How does a binder grip a surface where greasy side chains sit among acids and exposed backbone? That was the problem posed by this site on an isoleucine–tRNA ligase from a marine sediment metagenome, where several strands lay beside an acidic loop. Covering nonpolar groups pays, but polar groups stripped of water need new partners.

The target sequence: MPGYVVSSEGNYAVAVPTEISPELASEGMAREIVHRLQIMRRSAGFDIADYIVTYYQGEAYVRQVMEEFADYIKQETLSKELVEGVPEEDVFTESHKLGGYDILLGVRKGAVY

The starting nanobody: QVQLQESGGGLVQPGGSLRLSCAASGRTSGTILSSWFRQAPGKEREFVAVATRSNGATFYADSVQGRFTVSRDDAKNTVYLQMNSLKPEDTAVYYCAIYVRESGGRVKYYWGQGTQVTVSS

In silico complex, binder last:
């Protein structure tokens, strides 16, 4: 099984992965994006229950993660939409480097009518 | 409070190069993004390139990736767009924009007046 290291301690051996599968790396990226967006919500001063619109810009891998995990990201950040692009006015914006990838993220409150 | 002036536009043949400059004056200390947009006749304004202040990351529209390079000179409050391998479809008015966090936490785009780029044989 490629990507495993066997470690023994006392009376037993434990095999641990030495590589992260592409699927596990993508899930990890999605979780880190969620974490950053949740911090950005607080930094922007939004209420815990506010629905938002999330903007993102990044390399192809980042776009793929945002698309693949869109439902998860939207649910965990209360995002009505995930919009690829440069943010509009009144959007709290930060750039991040996650897993070696540059990501531009933005959050704004959704419209209230 | 912030004024932007683009320069460097002009007429160029396909395959040629131009370098646009955007000089910023006024209260620029809260700048988050330095961006280029363009608008061709009869079309909506579209994103071209952006440079972030915090970590210097750059992002490009797919149509210009690999041909255009955005950069900043913070000492001169100037952002540049190096445009190489120009095509007729790059013909547009190019607008500089900076995204600034102001006191009170509000963010706002400031826009230049634009500079015409025409790519024609």
């Amino acid at each position: 099984m490629p990507g495993y290291v066997v470690s023994s301690e006392g009376n037993y051996a434990v095999a641990v992965p030495t590589e992260i599968s592409p699927e596990l790396a993508s899930e990890g990226m999605a979780r880190e994006i969620v974490h950053r967006l949740q911090i950005m919500r607080r930094s922007a001063g939004f209420d815990i229950a506010d629905y938002i619109v999330t903007y993102y810009q990044g390399e192809a891998y980042v776009r793929q993660v945002m698309e693949e995990f869109a439902d998860y990201i939207k649910q965990e950040t209360l995002s009505k939409e995930l919009v690829e692009g440069v943010p509009e006015e009144d959007v709290f914006t930060e750039s991040h480097k996650l897993g070696g990838y540059d990501i531009l993220l933005g959050v704004r409150k959704g419209a209230v009518y | 409070q912030v004024q932007l002036q683009e320069s460097g536009g002009g007429l160029v043949q396909p395959g040629g190069s131009l370098r646009l400059s955007c000089a910023a004056s006024g209260r620029t200390s809260g700048t988050i993004l330095s961006s280029w947009f363009r608008q061709a006749p009869g079309k909506e304004r579209e994103f071209v390139a952006v440079a972030t202040r915090s970590n210097g990351a750059t992002f490009y529209a797919d149509s210009v990736q690999g041909r255009f390079t955005v950069s900043r000179d913070d000492a001169k409050n100037t952002v540049y767009l190096q445009m190489n391998s120009l095509k007729p479809e790059d013909t547009a008015v190019y607008y500089c924009a900076i995204y600034v966090r102001e006191s009170g936490g509000r963010v706002k785009y400031y826009w230049g007046q634009g500079t015409q780029v025409t790519v024609s044989s």

Every structure and binding effect here came from computer models of the interface, not from measurement. Numbering is sequential along each chain, with no antibody scheme, and all mutations were in the binder.

## Variant 1

S54A/R101Y/Y109R made predicted affinity much lower than at the start. Binder S54 had hydrogen-bonded to target S95, while R101 only grazed the surface. Binder Y109 had bonded to the backbone of target P87 and lain against E88 and E89. Arginine might seem natural beside those acids, but the variant had no reliable binding pose, and the blame could not be divided.

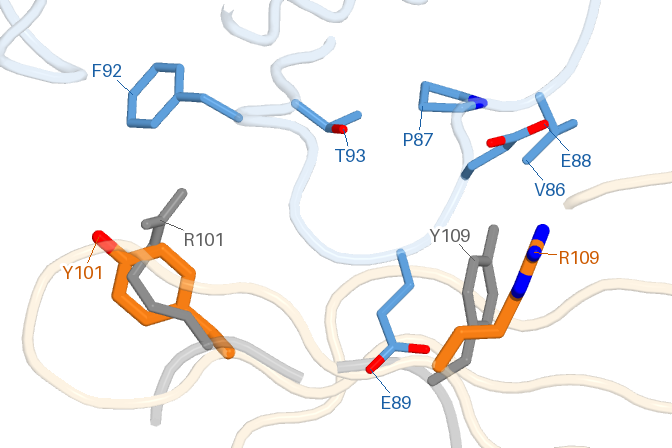
Y109R and R101Y, with old side chains in gray, new ones in orange, and target V86 to E89, F92 and T93 in blue. Dashes in these pictures mark polar contacts in a single prediction; the text counts only contacts that most of the models share.

## Variant 2

T52L alone gave a far poorer predicted binder. In CDR2, T52 had rested against target S95, and with leucine no dependable complex emerged. The longer side chain probably needed more room than that strand allowed.

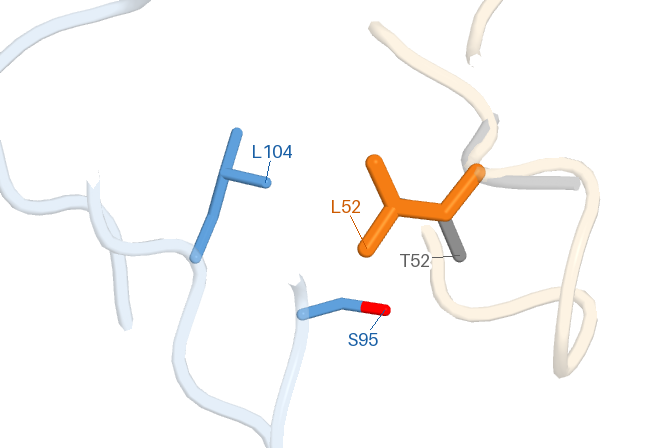
T52L, laid onto the earlier pose, beside target S95 and L104.

## Variant 3

With V107N, predicted affinity increased. This CDR3 valine had simply leaned on target D90. The asparagine residue made a backbone-to-backbone hydrogen bond with D90 and also bonded to the backbone of target V91, while binder Y109 gained a backbone hydrogen bond to target E89. CDR3 apparently sat better against the loop's polar groups. This became the working design.

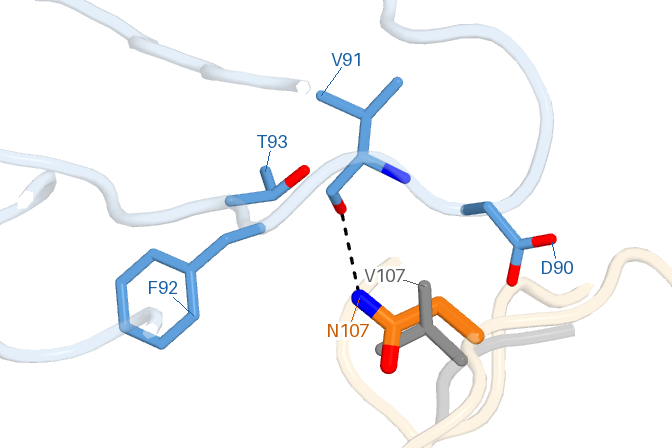
V107N alongside target D90, V91, F92 and T93.

## Variant 4

G30N/R106I/Y109P was computed to be favorable, and all three mutations were kept. Where R106 had hardly reached target D90, isoleucine lay against D90, V91 and F92, a plausible nonpolar gain. Proline gave up the hydrogen bonds of Y109 but touched target E89. Position 30 had no lasting contact either way.

Elsewhere, binder F37 and R45 engaged target E88, the latter through a salt bridge, and binder F47 reached target Q57. Binder L33, N55 and Y99 lost contacts with target P87, S95 and E88, respectively. With so much shifting, no one mutation could take the credit.

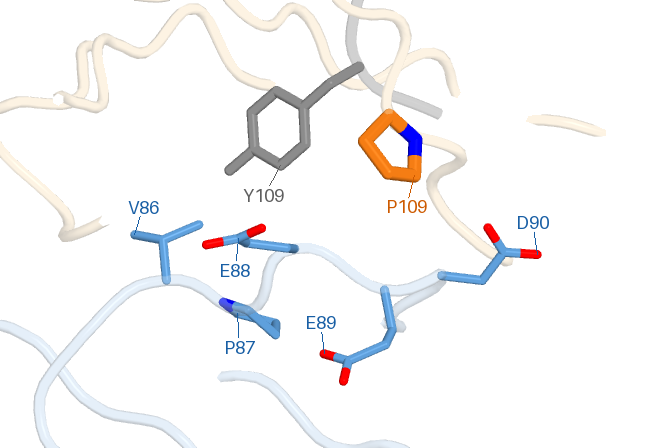
Y109P against the target loop from V86 to D90.

## Variant 5

Predicted affinity decreased sharply with F59L/N107V. The binder's F59 ring had spanned target Q57, G58, D102, I103 and L104. Binder N107, by now, paired its backbone with target V91 and hydrogen-bonded to T93. The variant could not be placed reliably, and losing either the broad ring or the amide might have been responsible.

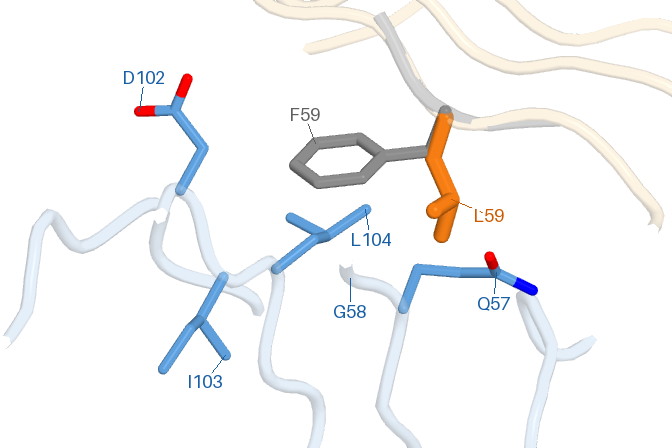
F59L, laid onto the earlier pose, among target Q57, G58 and D102 to L104.

## Variant 6

I32A produced a better predicted binder and joined the working design. In CDR1, I32 had only brushed target T93, and alanine made no stable contact, yet the hydrogen bond from binder N55 to target S95 returned. The benefit was presumably indirect, with less bulk letting the neighboring loops settle.

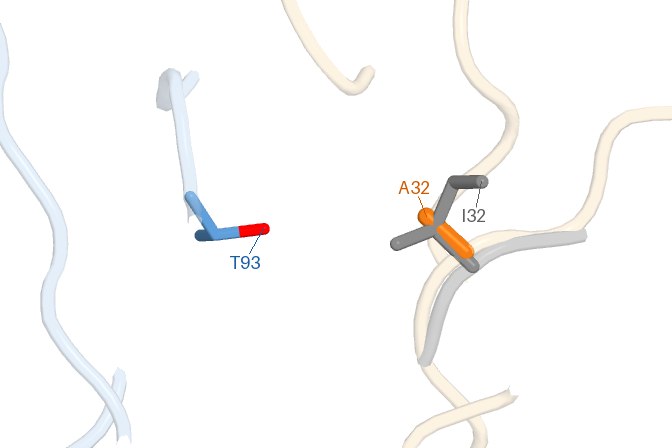
I32A near target T93.

## Variant 7

R101W was computed to be strongly unfavorable. Arginine had skimmed target F92 and T93, and tryptophan found no consistent partner. Meanwhile, binder T52 and N55 both lost hold of target S95, suggesting that the bulky ring disturbed how the whole nanobody sat.

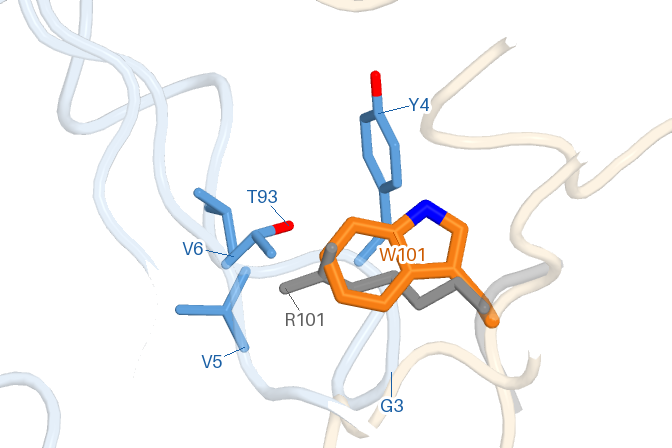
R101W, with the old binder laid onto the new pose, and target G3 to V6 and T93.

## Variant 8

For Y99E/P109A, predicted affinity was far lower. Binder Y99 had done two jobs, covering target V86 and V91 while hydrogen-bonding to the backbone of P87. Binder P109 had rested on target E89 and D90. No credible pose remained. Trading a ring for a negative charge beside an acidic loop was a likely cause, though the alanine may have contributed.

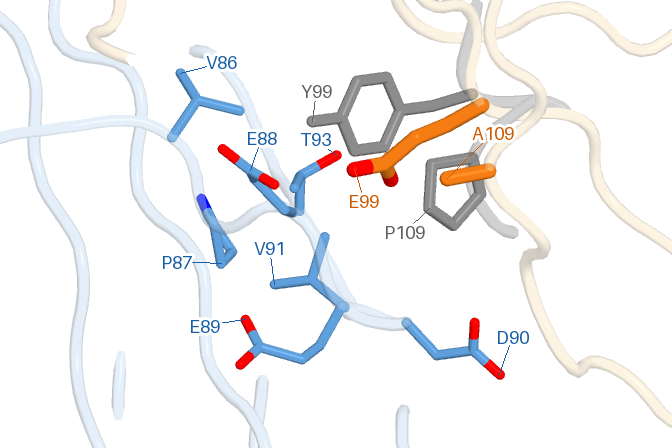
Y99E and P109A, laid onto the earlier pose, with target V86 to V91 and T93.

## Variant 9

P109E on its own greatly decreased predicted affinity. Proline had offered a rigid, uncharged surface to target E89 and D90, and glutamate left the binding geometry unresolved. Repulsion from those acids, a looser backbone, or both could explain that.

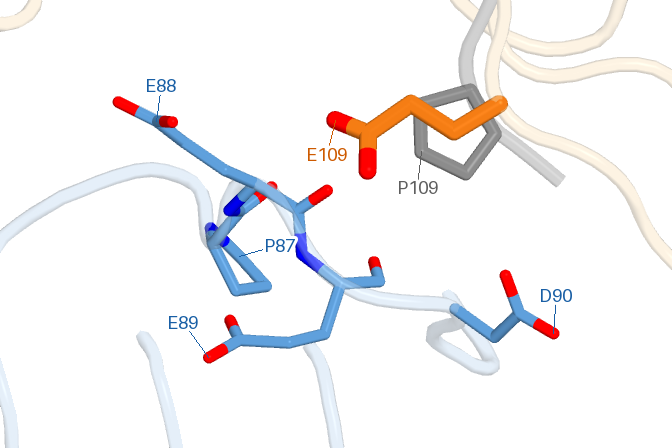
P109E, laid onto the earlier pose, facing target P87 to D90.

## Variant 10

L33I/F59R was a much poorer predicted binder. Binder L33 had contacted target T93 and L104, next to the patch covered by binder F59. Isoleucine moved the branch point, and arginine replaced an aromatic face with a flexible, charged chain. No convincing complex formed, perhaps because both mutations disturbed the packing around target L104.

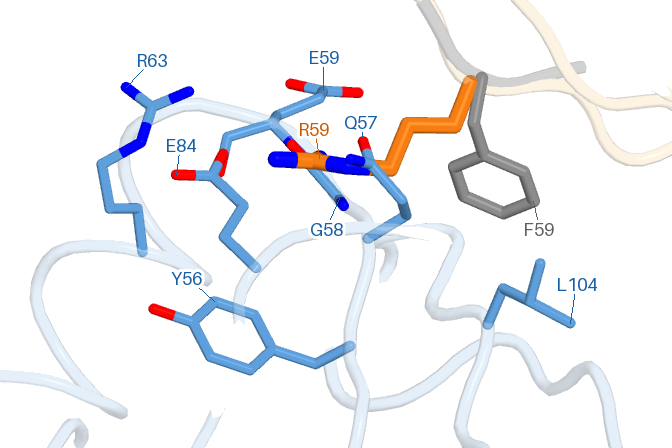
F59R, laid onto the earlier pose, with target Y56 to E59, R63, E84 and L104.

## Variant 11

S54A/Y99L brought a large decrease in predicted affinity. Alanine lost the serine's hydrogen bond to target S95. Leucine lost the tyrosine's packing on target V86 and V91 and its bond to P87, retaining only glancing contacts, and binder I106 slipped off target V91. Both parts of the interface thus appeared to loosen.

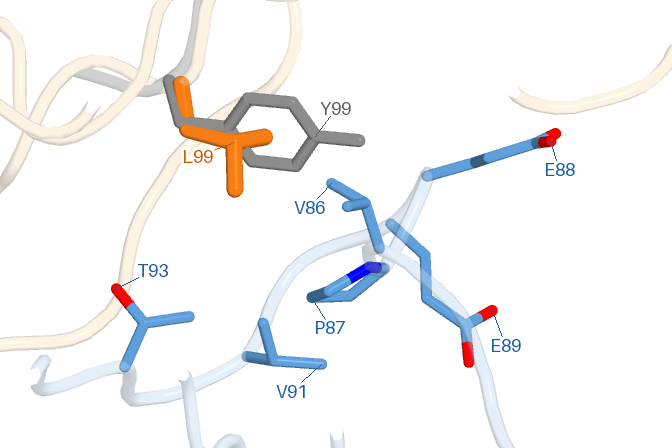
Y99L near target V86 to E89, V91 and T93.

## Variant 12

Predicted affinity was higher with T52V/N107A, and the pair was carried forward. Valine, nearly the shape of threonine, still rested on target S95, consistent with size having been leucine's problem. Alanine surrendered the hydrogen bond to target T93 but kept the backbone pairing with V91, and binder K108 gained contact with target D90. The amide at 107 was evidently dispensable here, although neither mutation was tried alone.

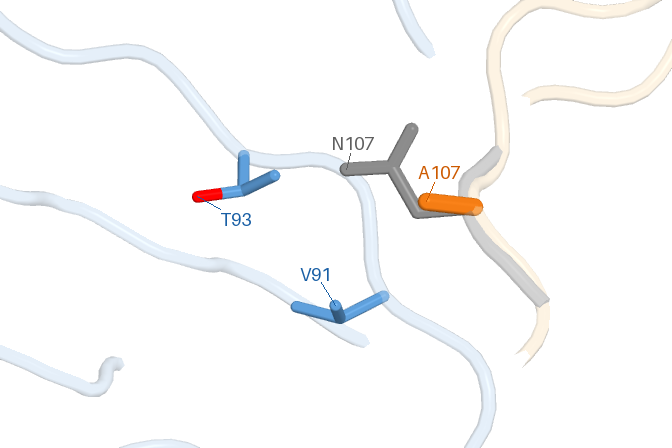
N107A beside target V91 and T93.

## Variant 13

Y99F/G104R/K108H was computed to be highly unfavorable. Phenylalanine lacked the hydroxyl for bonding to the backbone of target P87, arginine added bulk where glycine had just reached target S43, and histidine replaced the lysine lying on target D90. Without a trustworthy pose, the missing hydroxyl was only one suspect.

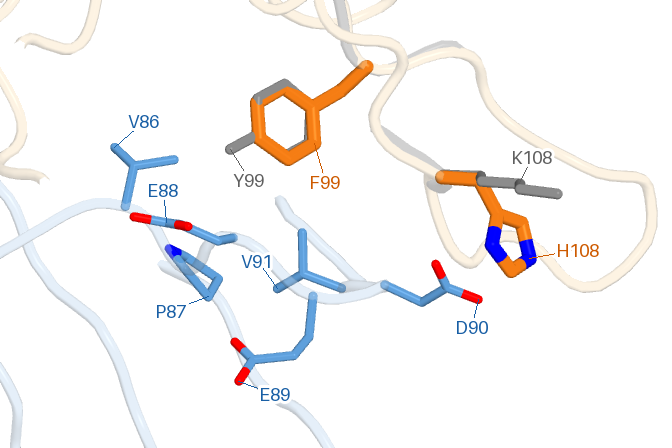
Y99F and K108H, laid onto the earlier pose, along target V86 to V91.

## Variant 14

R101S/G105D/I106A left predicted affinity essentially unchanged, and was not adopted. Serine lost a hydrogen bond that R101 had by then formed with the backbone of target T93. Position 105 still only skirted target F92, and alanine at 106 kept contact with target D90, V91 and F92. A small side chain seemed sufficient there, unless opposing effects cancelled.

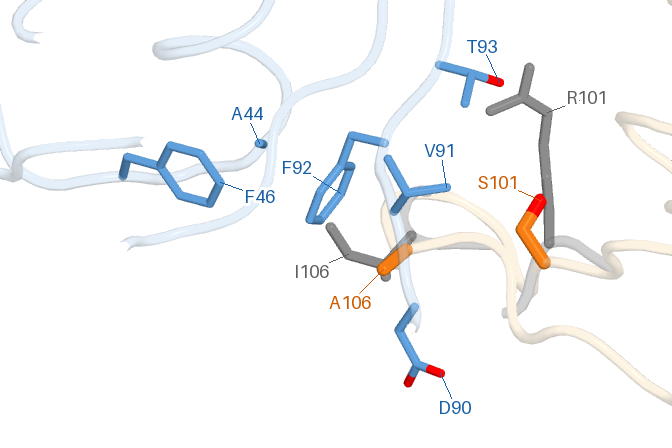
I106A and R101S with target A44, F46 and D90 to T93.

## Variant 15

A far poorer predicted binder resulted from N55S/Y99R/K108Y. The mutations replaced a hydrogen-bond partner of target S95, the ring over target V86 and V91, and the lysine against target D90. No well-defined pose survived. Any attraction between arginine and the acidic loop apparently could not offset the combined changes.

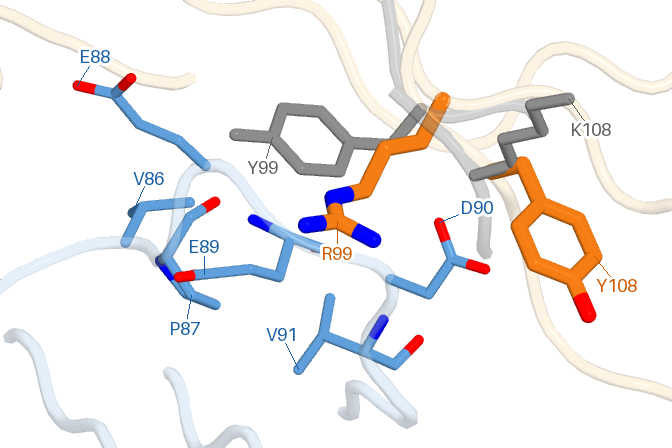
Y99R and K108Y, laid onto the earlier pose, beside target V86 to V91.

## Variant 16

With R101S alone, predicted affinity stayed about level, so the working design kept arginine. The hydrogen bond to the backbone of target T93 disappeared with nothing in its place. It was probably worth little, as is common when water can substitute.

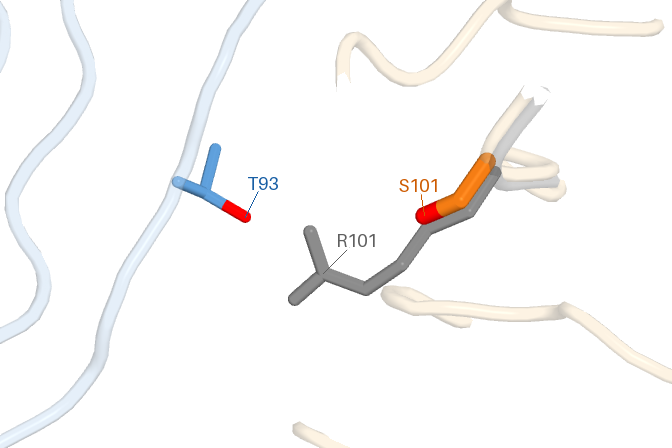
R101S next to target T93.

## Variant 17

Y99I lowered predicted affinity drastically. Isoleucine was hydrophobic, but offered neither a flat ring for target V86 and V91 nor a hydroxyl for the backbone of P87, and the complex became uncertain. This single mutation was the clearest evidence that the tyrosine itself mattered.

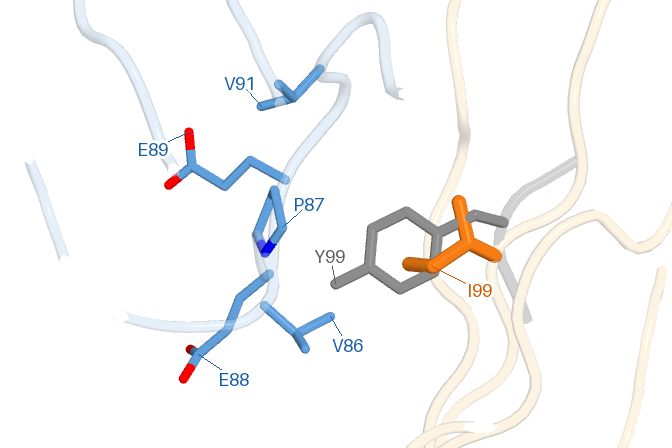
Y99I, laid onto the earlier pose, with target V86 to E89 and V91.

## Variant 18

Predicted affinity was much lower for N55T/F59Y/K108H. Tyrosine preserved the ring but brought a hydroxyl to the patch between target Q57 and L104, where it may not have fitted. The binder's contacts from N55 to target S95 and from K108 to target D90 were also at stake, and there was no reliable pose to separate these explanations.

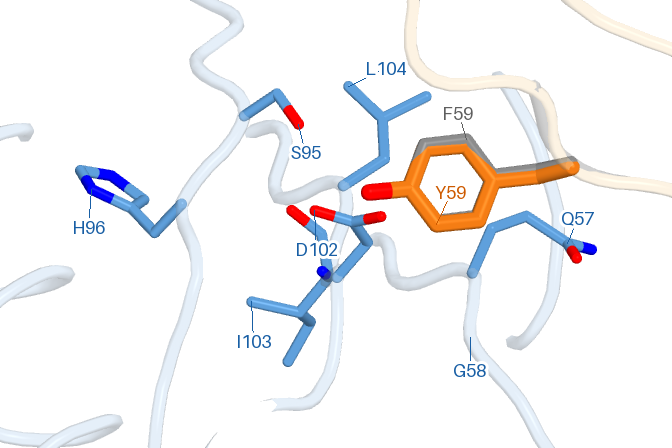
F59Y, laid onto the earlier pose, among target Q57, G58, S95, H96 and D102 to L104.

## Variant 19

R101G was computed to be roughly neutral, and was not kept. Like serine, glycine gave up the bond to target T93 at no clear cost. Tryptophan's penalty had therefore probably come from its bulk rather than from losing arginine.

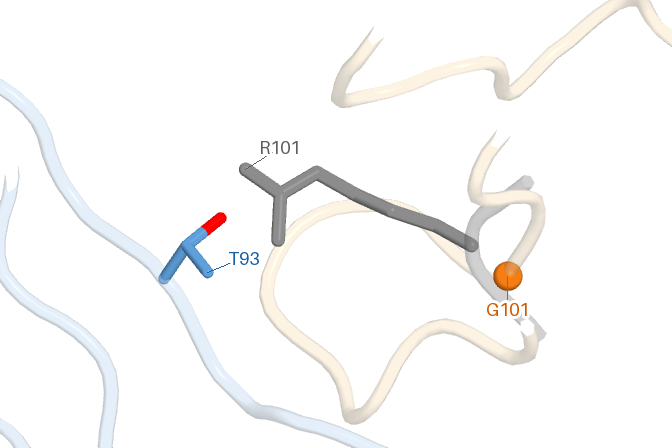
R101G close to target T93.

## What the predictions favored

The best design was variant 12, carrying G30N/I32A/T52V/R106I/V107A/Y109P. It had a confidently modelled interface and far higher predicted affinity than the start.

Its sequence: QVQLQESGGGLVQPGGSLRLSCAASGRTSNTALSSWFRQAPGKEREFVAVAVRSNGATFYADSVQGRFTVSRDDAKNTVYLQMNSLKPEDTAVYYCAIYVRESGGIAKPYWGQGTQVTVSS

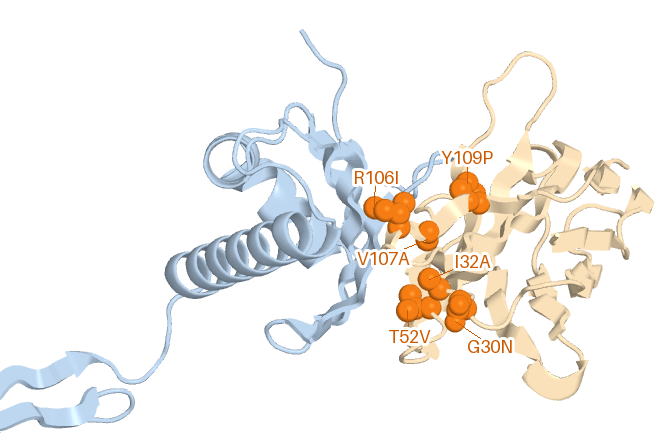
The final complex, with the target in pale blue, the binder in pale orange, and side chains changed from the start as orange spheres.

The predictions favored two aromatic anchors on the binder. Y99 covered target V86 and V91 while bonding to the loop backbone, and F59 spread across the patch around target Q57 and L104, although it was never mutated alone. Binder L33, F37, F47 and V50 supplied further nonpolar packing, while R45 and D62 formed salt bridges with target E88 and R63.

Around those anchors, compact residues were preferred in the binder: valine or threonine at 52, alanine or asparagine at 107 with its backbone paired to target V91, and proline at 109. Isoleucine or alanine served at 106, a small side chain helped at 32, and N55 provided a polar partner for target S95.

The models argued against leucine at 52, tryptophan at 101, an acid at 109 facing the acidic loop, and replacing either aromatic anchor.